Biochemist: The target is a carrier domain-containing protein from Myroides: MQLVRQLEKDFQLSVASDLIFNAQTAEELVVETQFFLEKVAVNTPAKFSSLLYRIDVAEADINNLQAGNLAEYLEQVTFLVLKREFQKVYIRNTL

The starting antibody Fv, with its heavy chain (HC) and light chain (LC) each numbered sequentially, is: VH: QVQLQESGPGLVKPSQTLSLTCTVSAYSNINGYYSNWIRQHPGKGLEWIGYILADVLTNYNPSLKSRVTISRDTSKNQFSLKLSSVTAADTAVYYCARLEIVSILASWGQGTTLTVSS VL: DIQMTQSPSSLSASVGDRVTITCRASQNIDDYLAWYQQKPGKVPKPLIYSATSLQSGVPSRFSGSGSGTDFTLTISSLQPEDVATYFCHQTDTEPTTFGAGTKLELK

Here is the predicted structure of the unmutated complex.
Amino acid sequence: MQLVRQLEKDFQLSVASDLIFNAQTAEELVVETQFFLEKVAVNTPAKFSSLLYRIDVAEADINNLQAGNLAEYLEQVTFLVLKREFQKVYIRNTL
Amino acid sequence: QVQLQESGPGLVKPSQTLSLTCTVSAYSNINGYYSNWIRQHPGKGLEWIGYILADVLTNYNPSLKSRVTISRDTSKNQFSLKLSSVTAADTAVYYCARLEIVSILASWGQGTTLTVSS
Amino acid sequence: DIQMTQSPSSLSASVGDRVTITCRASQNIDDYLAWYQQKPGKVPKPLIYSATSLQSGVPSRFSGSGSGTDFTLTISSLQPEDVATYFCHQTDTEPTTFGAGTKLELK
Repeated sequence: MQLVRQLEKDFQLSVASDLIFNAQTAEELVVETQFFLEKVAVNTPAKFSSLLYRIDVAEADINNLQAGNLAEYLEQVTFLVLKREFQKVYIRNTL
Repeated sequence: QVQLQESGPGLVKPSQTLSLTCTVSAYSNINGYYSNWIRQHPGKGLEWIGYILADVLTNYNPSLKSRVTISRDTSKNQFSLKLSSVTAADTAVYYCARLEIVSILASWGQGTTLTVSS
Repeated sequence: DIQMTQSPSSLSASVGDRVTITCRASQNIDDYLAWYQQKPGKVPKPLIYSATSLQSGVPSRFSGSGSGTDFTLTISSLQPEDVATYFCHQTDTEPTTFGAGTKLELK
């Protein structure tokens, strides 16, 4: 739940203020996050870049991506996004 | 610092296809970034041609879309522009540029001048 | 397409002057606006991203302001090396578009 709220916050700030996540399971969240990332990357490159910056995905991780095609690229970026958003929630709960 | 370098012909005849290649430095592969082509006409401003992300995600300026193909070769860390059926109006300096995470074209090649002349 | 109207088209100023260049978008582009400097015979160089954020290595005399449709690049105290053409660039909506440029010269 906190992870979904963190994702909604970051996506709303960079992409669309009315963007809502509907995922109820971890698997659904991965799928939905990748879906939104794909739409942003396809439609609005500047918003995609701004979103990655806001989420705080490390540029070194982007530079080291080993994706040969768009599907692999989106899967890896989705992992980086969820990892970073989870870290934000974890750090918040342990302080 | 990432470095981009354009290569291609300086002179092309009308109706031919322009083919340009941008080589990106070995420090950073092109997979993670939008790779753009931009041109600057003599005495005029800058015009965005299009980009490629990953293998197939391309978008082109509608004014050029029917004549433009942008592609990449990941094994060489290169991306390319083809512009078909060139005319004198296509005479310009052509730049490759990379969209950075902070939403700016921060890394530009040196530019290569294309002249279309009979 | 989003029209970027840049003004003035040219200006002359003295060293030490405050210089203001404006850019207006034909529709709301939020803060998806960048400023570039192009010195004669050189490639464009990024100055400002996200309307107001200074690119690394750019002197602090450069600043950007605005959001929505009206944007301003300011040079607080003009230096001789600032002679260049300045372009704004919107990346909110494709095709991304540039202003026509402002040519800045020393008086």

Structural biologist: Every structure here, and every verdict on binding, comes from computation rather than measurement.

Biochemist: What happens with Y to H at HC position 34 and L to D at HC position 57?

Structural biologist: The pair is predicted to bind worse. HC Y34, in CDR-H1, hydrogen-bonds to the backbone of target A41 and rests against A41, P45 and F48, while HC L57, in CDR-H2, contacts target V42. The mutant has no reliable docked structure, but a smaller ring and a new charge may both suit this nonpolar patch poorly.

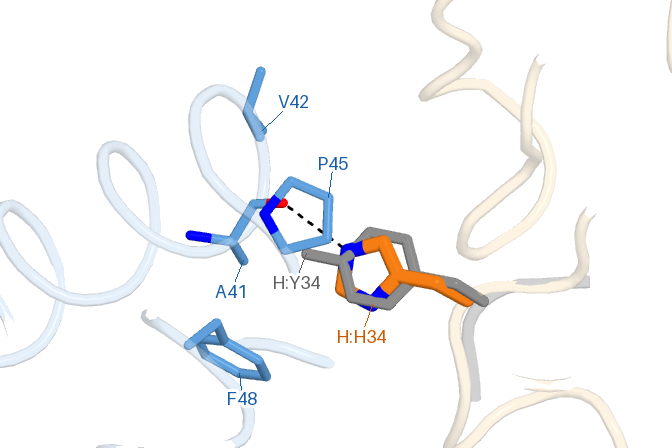
Y to H at HC 34 near target A41, V42, P45 and F48, with the old side chain gray, the new one orange and the target blue. Dashes in these pictures mark polar contacts in a single prediction; the text goes by what most predictions agree on, which may be fewer bonds.

Biochemist: And Y to F at HC 34, with D to E at LC 92?

Structural biologist: The calculation disfavors it. Phenylalanine keeps the ring but lacks the hydroxyl that could bond to target A41. LC D92, in CDR-L3, only grazes target T44 and K47. With the mutant's placement uncertain, I cannot separate their effects.

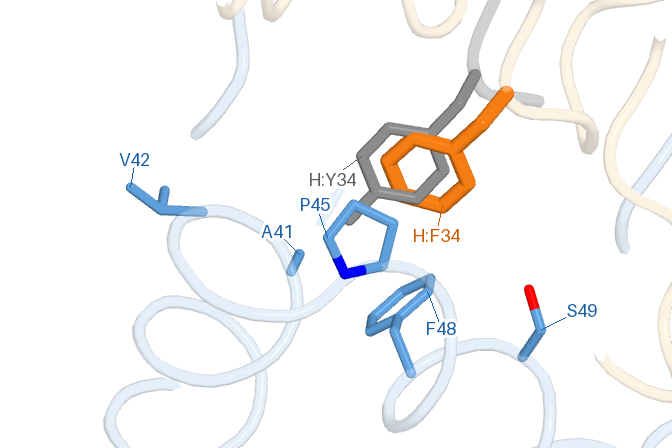
Y to F at HC 34, beside target A41, V42, P45, F48 and S49.

Biochemist: How about Y to I at HC 34 and E to L at HC 100?

Structural biologist: A weaker binder is expected, and no dependable complex emerges. HC E100, in CDR-H3, lies near target E59, so leucine might ease charge repulsion. Any relief may be outweighed by losing the ring and hydroxyl of HC Y34.

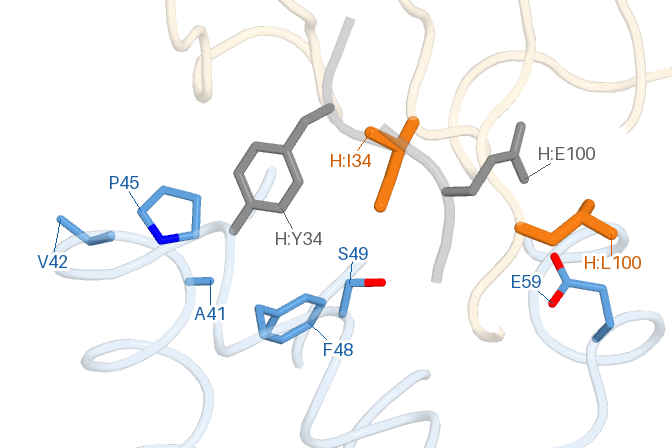
Y to I at HC 34 and E to L at HC 100, with target A41, P45, F48 and E59.

Biochemist: What of L to I at HC 57 and I to Y at HC 101?

Structural biologist: Predicted binding is about the same, so the starting design remains the current lead. HC I57 keeps target V42 and adds L70. In CDR-H3, HC Y101 extends isoleucine's contacts with target Y53 and E59 to L52 and I62. However, HC S28, N29 and N31 lose hydrogen bonds to target N63, L65 and A67, perhaps cancelling the extra packing.

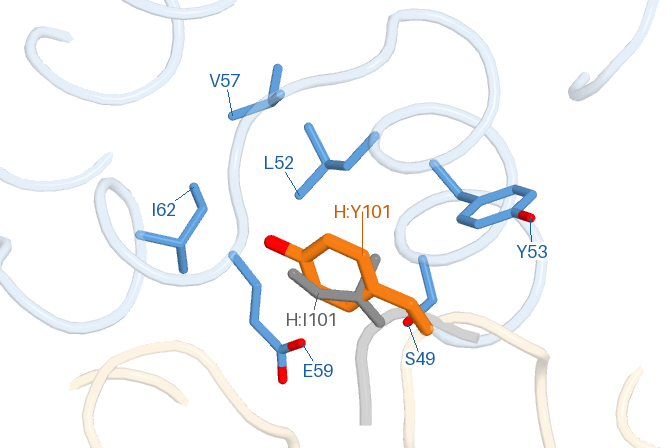
I to Y at HC 101, among target L52, Y53, E59 and I62.

Biochemist: Suppose we take L to F at HC 53 and S to A at HC 103?

Structural biologist: That is predicted to bind worse. HC L53, in CDR-H2, leans on target Y73, and HC S103, in CDR-H3, hydrogen-bonds to the backbone of target A46. Alanine has no hydroxyl to offer, and phenylalanine may fit poorly, though the mutant model is too uncertain to confirm either.

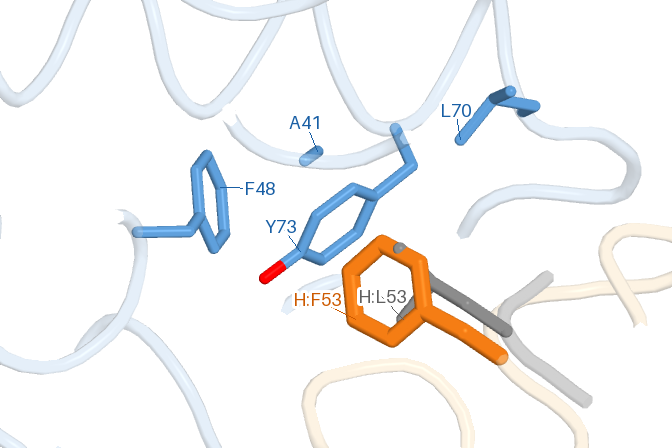
L to F at HC 53, near target A41, F48, L70 and Y73.

Biochemist: And L to D at HC 57, with Y to F at LC 32?

Structural biologist: This step is disfavored by the calculation, with no trustworthy binding position. LC Y32, in CDR-L1, lies against target A46 and K47 and hydrogen-bonds to the backbone of S14. Phenylalanine removes its hydroxyl, while aspartate again replaces a nonpolar partner of target V42 with a charge.

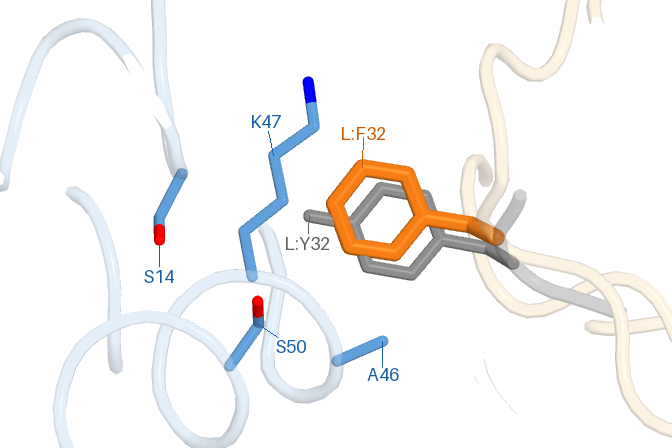
Y to F at LC 32, with target S14, A46, K47 and S50.

Biochemist: What does Y to F at HC 34 do alongside L to V at HC 99?

Structural biologist: It gives an expected weaker binder. HC Y34 and CDR-H3's L99 both contact target P45. Dropping the hydroxyl and shortening the leucine could loosen that grip, although the mutant cannot be placed with confidence.

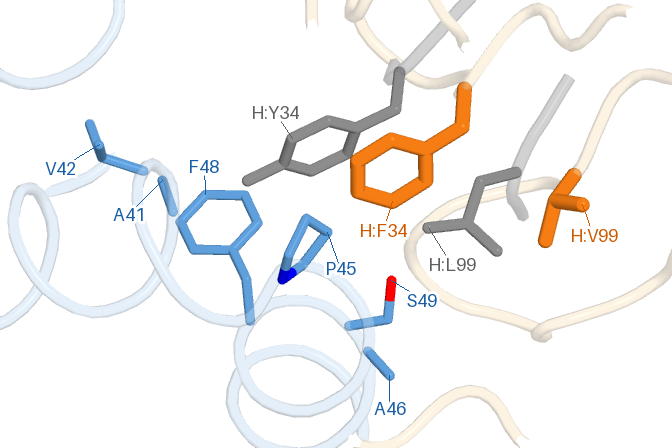
Y to F at HC 34 and L to V at HC 99, around target A41, P45 and F48.

Biochemist: How do Y to M at HC 34 and E to Q at LC 94 fare?

Structural biologist: They are predicted to bind worse, again without a credible complex. LC E94, in CDR-L3, also contacts target P45, and glutamine preserves its size. Methionine offers neither ring nor hydroxyl. Every HC Y34 replacement so far accompanies a loss, which suggests the tyrosine matters, though none is made alone.

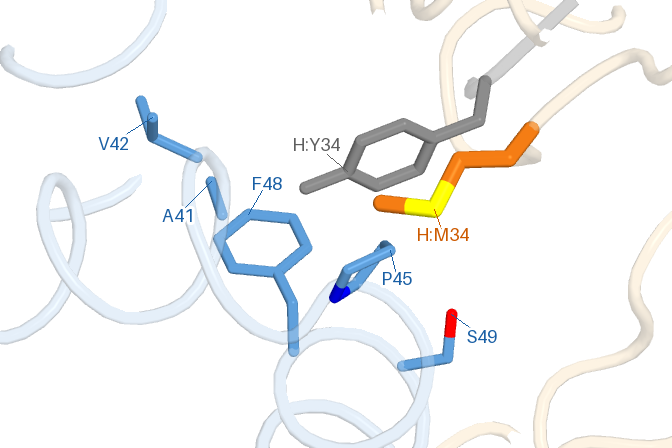
Y to M at HC 34, facing target A41, V42, P45, F48 and S49.

Biochemist: What about L to V at HC 53 and T to W at LC 91?

Structural biologist: The calculation disfavors them. Valine may fall short of target Y73, and tryptophan adds considerable bulk in CDR-L3, where LC T91 only brushes target A46. Lacking a reliable mutant structure, both ideas remain guesses.

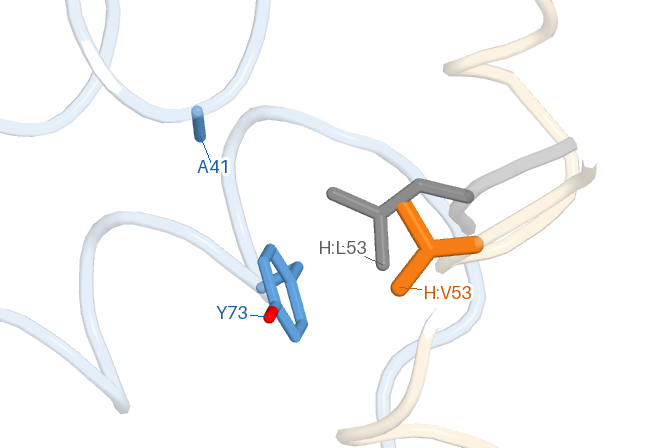
L to V at HC 53, near target A41 and Y73.

Biochemist: And I to Y at HC 101, with Y to W at LC 32?

Structural biologist: This is predicted to bind far better and becomes the current lead. HC Y101 retains target Y53 and E59, adds S49, and forms a backbone-to-backbone hydrogen bond with S50. LC W32 gives up the bond to target S14 but covers S50 as well as A46 and K47. CDR-H1 trades its bonds from HC S28, N29 and N31 for new ones between HC N31 and target N63. Larger rings plausibly cover this helical face better. Since HC Y101 appeared earlier in a neutral pair, tryptophan or the combination may be responsible.

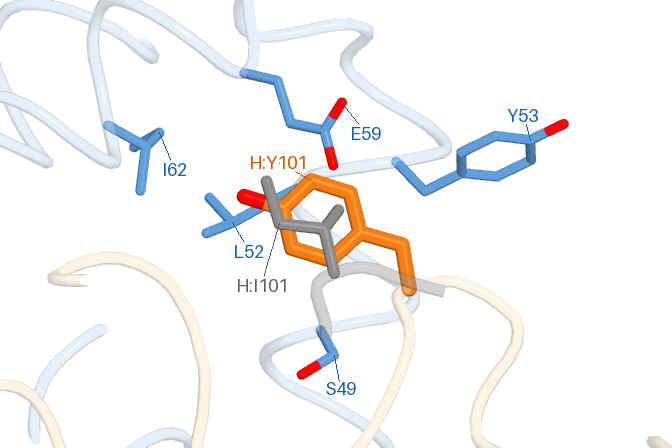
I to Y at HC 101, beside target S49, L52, Y53, E59 and I62.

Biochemist: From there, what of S to V at HC 103 and T to V at LC 91?

Structural biologist: We expect a weaker binder than the current lead. LC V91 sits more fully against target A46 than threonine does, but HC V103 loses serine's hydrogen bond to that residue and makes no consistent target contact. The added packing seems a poor exchange.

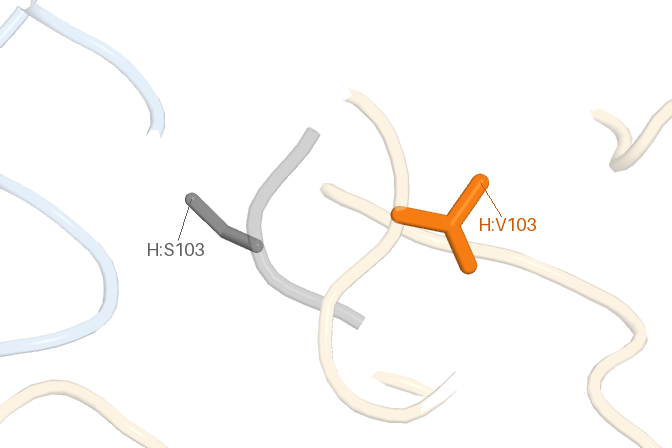
S to V at HC 103, with the old binder overlaid on the new pose and no target residue near enough to draw.

Biochemist: How about Y to K at HC 33 and L to V at HC 53?

Structural biologist: They are predicted to bind far worse. HC Y33, in CDR-H1, hydrogen-bonds to target E59 and lies against E59 and N63. Lysine might pair with that glutamate, but it sacrifices the ring, and valine again shortens the side chain facing target Y73. No convincing complex is available to apportion the loss.

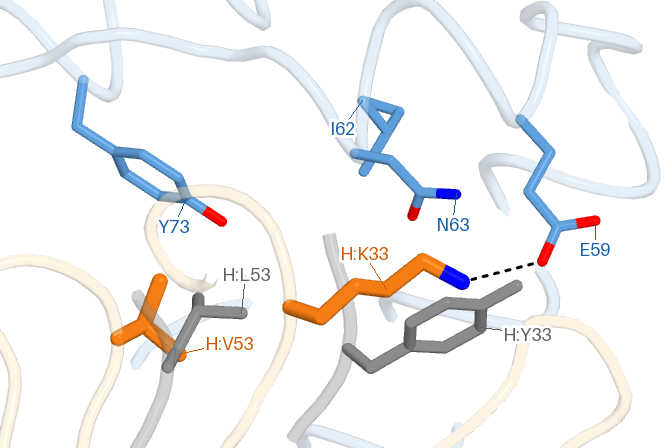
Y to K at HC 33 and L to V at HC 53, with target E59, I62, N63 and Y73.

Biochemist: And I to T at HC 30, with Y to F at HC 101?

Structural biologist: The calculation favors this pair, making it the current lead. HC 30, in CDR-H1, only skims target N63 either way. HC F101 keeps target Y53 and E59 but exchanges S49 and the S50 bond for L52 and I62, nonpolar neighbors that should suit a ring without a hydroxyl. HC Y33 also gains a hydrogen bond to target N63. Neither mutation is isolated.

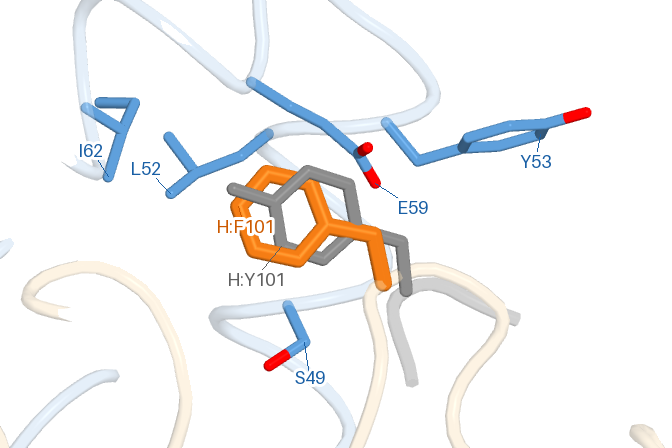
Y to F at HC 101, among target S49, L52, Y53, E59 and I62.

Biochemist: What happens with T to D at HC 30 and Y to I at HC 51?

Structural biologist: Predicted binding is essentially unchanged, and the current lead stays. HC D30 still only skims target N63. In CDR-H2, HC I51 keeps target P45 but loses tyrosine's hydrogen bond to the V42 backbone, which HC N59 now bonds instead. Elsewhere, HC L57 gains target A41 and HC F101 gains the S50 bond, while the latter loses L52 and HC Y33 loses its N63 bond. These trades may balance.

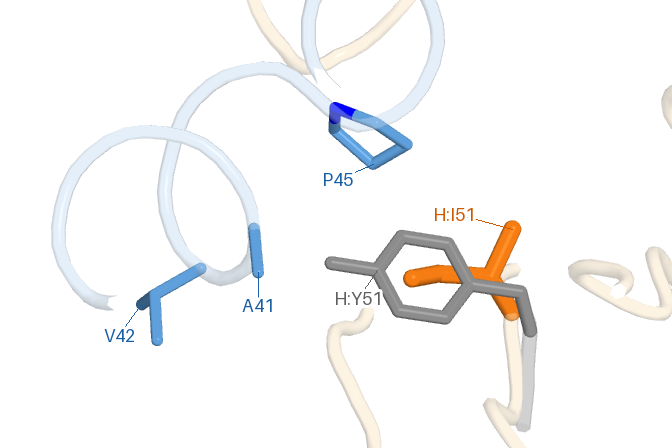
Y to I at HC 51, beside target A41, V42 and P45.

Biochemist: And Y to F at HC 33, with E to Q at LC 94?

Structural biologist: This is expected to be a stronger binder and becomes the current lead. HC F33 leaves target N63 and settles against F48, S49, L52 and I62, a largely hydrophobic site. LC Q94 keeps target P45 and adds hydrogen bonds to the backbone of V42 and N43, plausibly because an amide can donate where a carboxylate cannot. HC N31 loses target N63, while HC N29, G32 and N59 gain bonds to target N63, Y73 and V42, respectively. Either mutation could contribute, and glutamine's earlier loss may reflect its partner, HC M34.

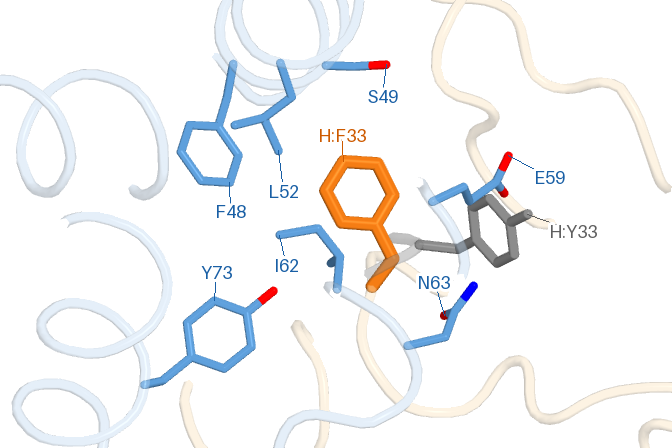
Y to F at HC 33, with target F48, L52, I62, N63 and Y73.

Biochemist: Which design is best overall?

Structural biologist: That one, predicted to bind far better than the start, with a confidently modelled interface. It carries HC T30, F33 and F101, plus LC W32 and Q94: VH: QVQLQESGPGLVKPSQTLSLTCTVSAYSNTNGFYSNWIRQHPGKGLEWIGYILADVLTNYNPSLKSRVTISRDTSKNQFSLKLSSVTAADTAVYYCARLEFVSILASWGQGTTLTVSS VL: DIQMTQSPSSLSASVGDRVTITCRASQNIDDWLAWYQQKPGKVPKPLIYSATSLQSGVPSRFSGSGSGTDFTLTISSLQPEDVATYFCHQTDTQPTTFGAGTKLELK

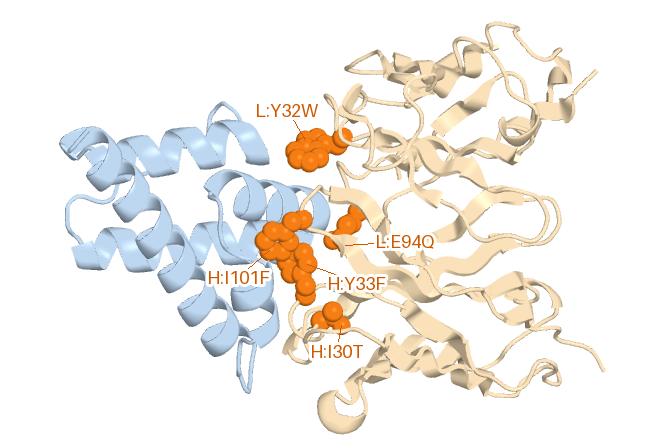
The final complex, with the target pale blue, the binder pale orange and side chains differing from the start as orange spheres.

Biochemist: So what does this target want from a binder?

Structural biologist: The predictions favor aromatic rings over its nonpolar helical surface: phenylalanine at HC 33 against target F48, L52 and I62, phenylalanine at HC 101 against target L52, Y53 and I62, and tryptophan at LC 32 over target A46, K47 and S50. They also favor donors for its backbone, with HC Y34 at target A41, HC S103 at target A46, and LC Q94 at target V42 and N43. Leucines at HC 53, 57 and 99 cover target Y73, V42 and P45, and LC D92 forms a salt bridge with target K47. HC 30 and 51 appear more tolerant.

The calculations argue against replacing HC Y34 or S103, resizing HC L53, and putting lysine at HC 33 or aspartate at HC 57. Because all mutations come in pairs, each single-position preference remains an inference.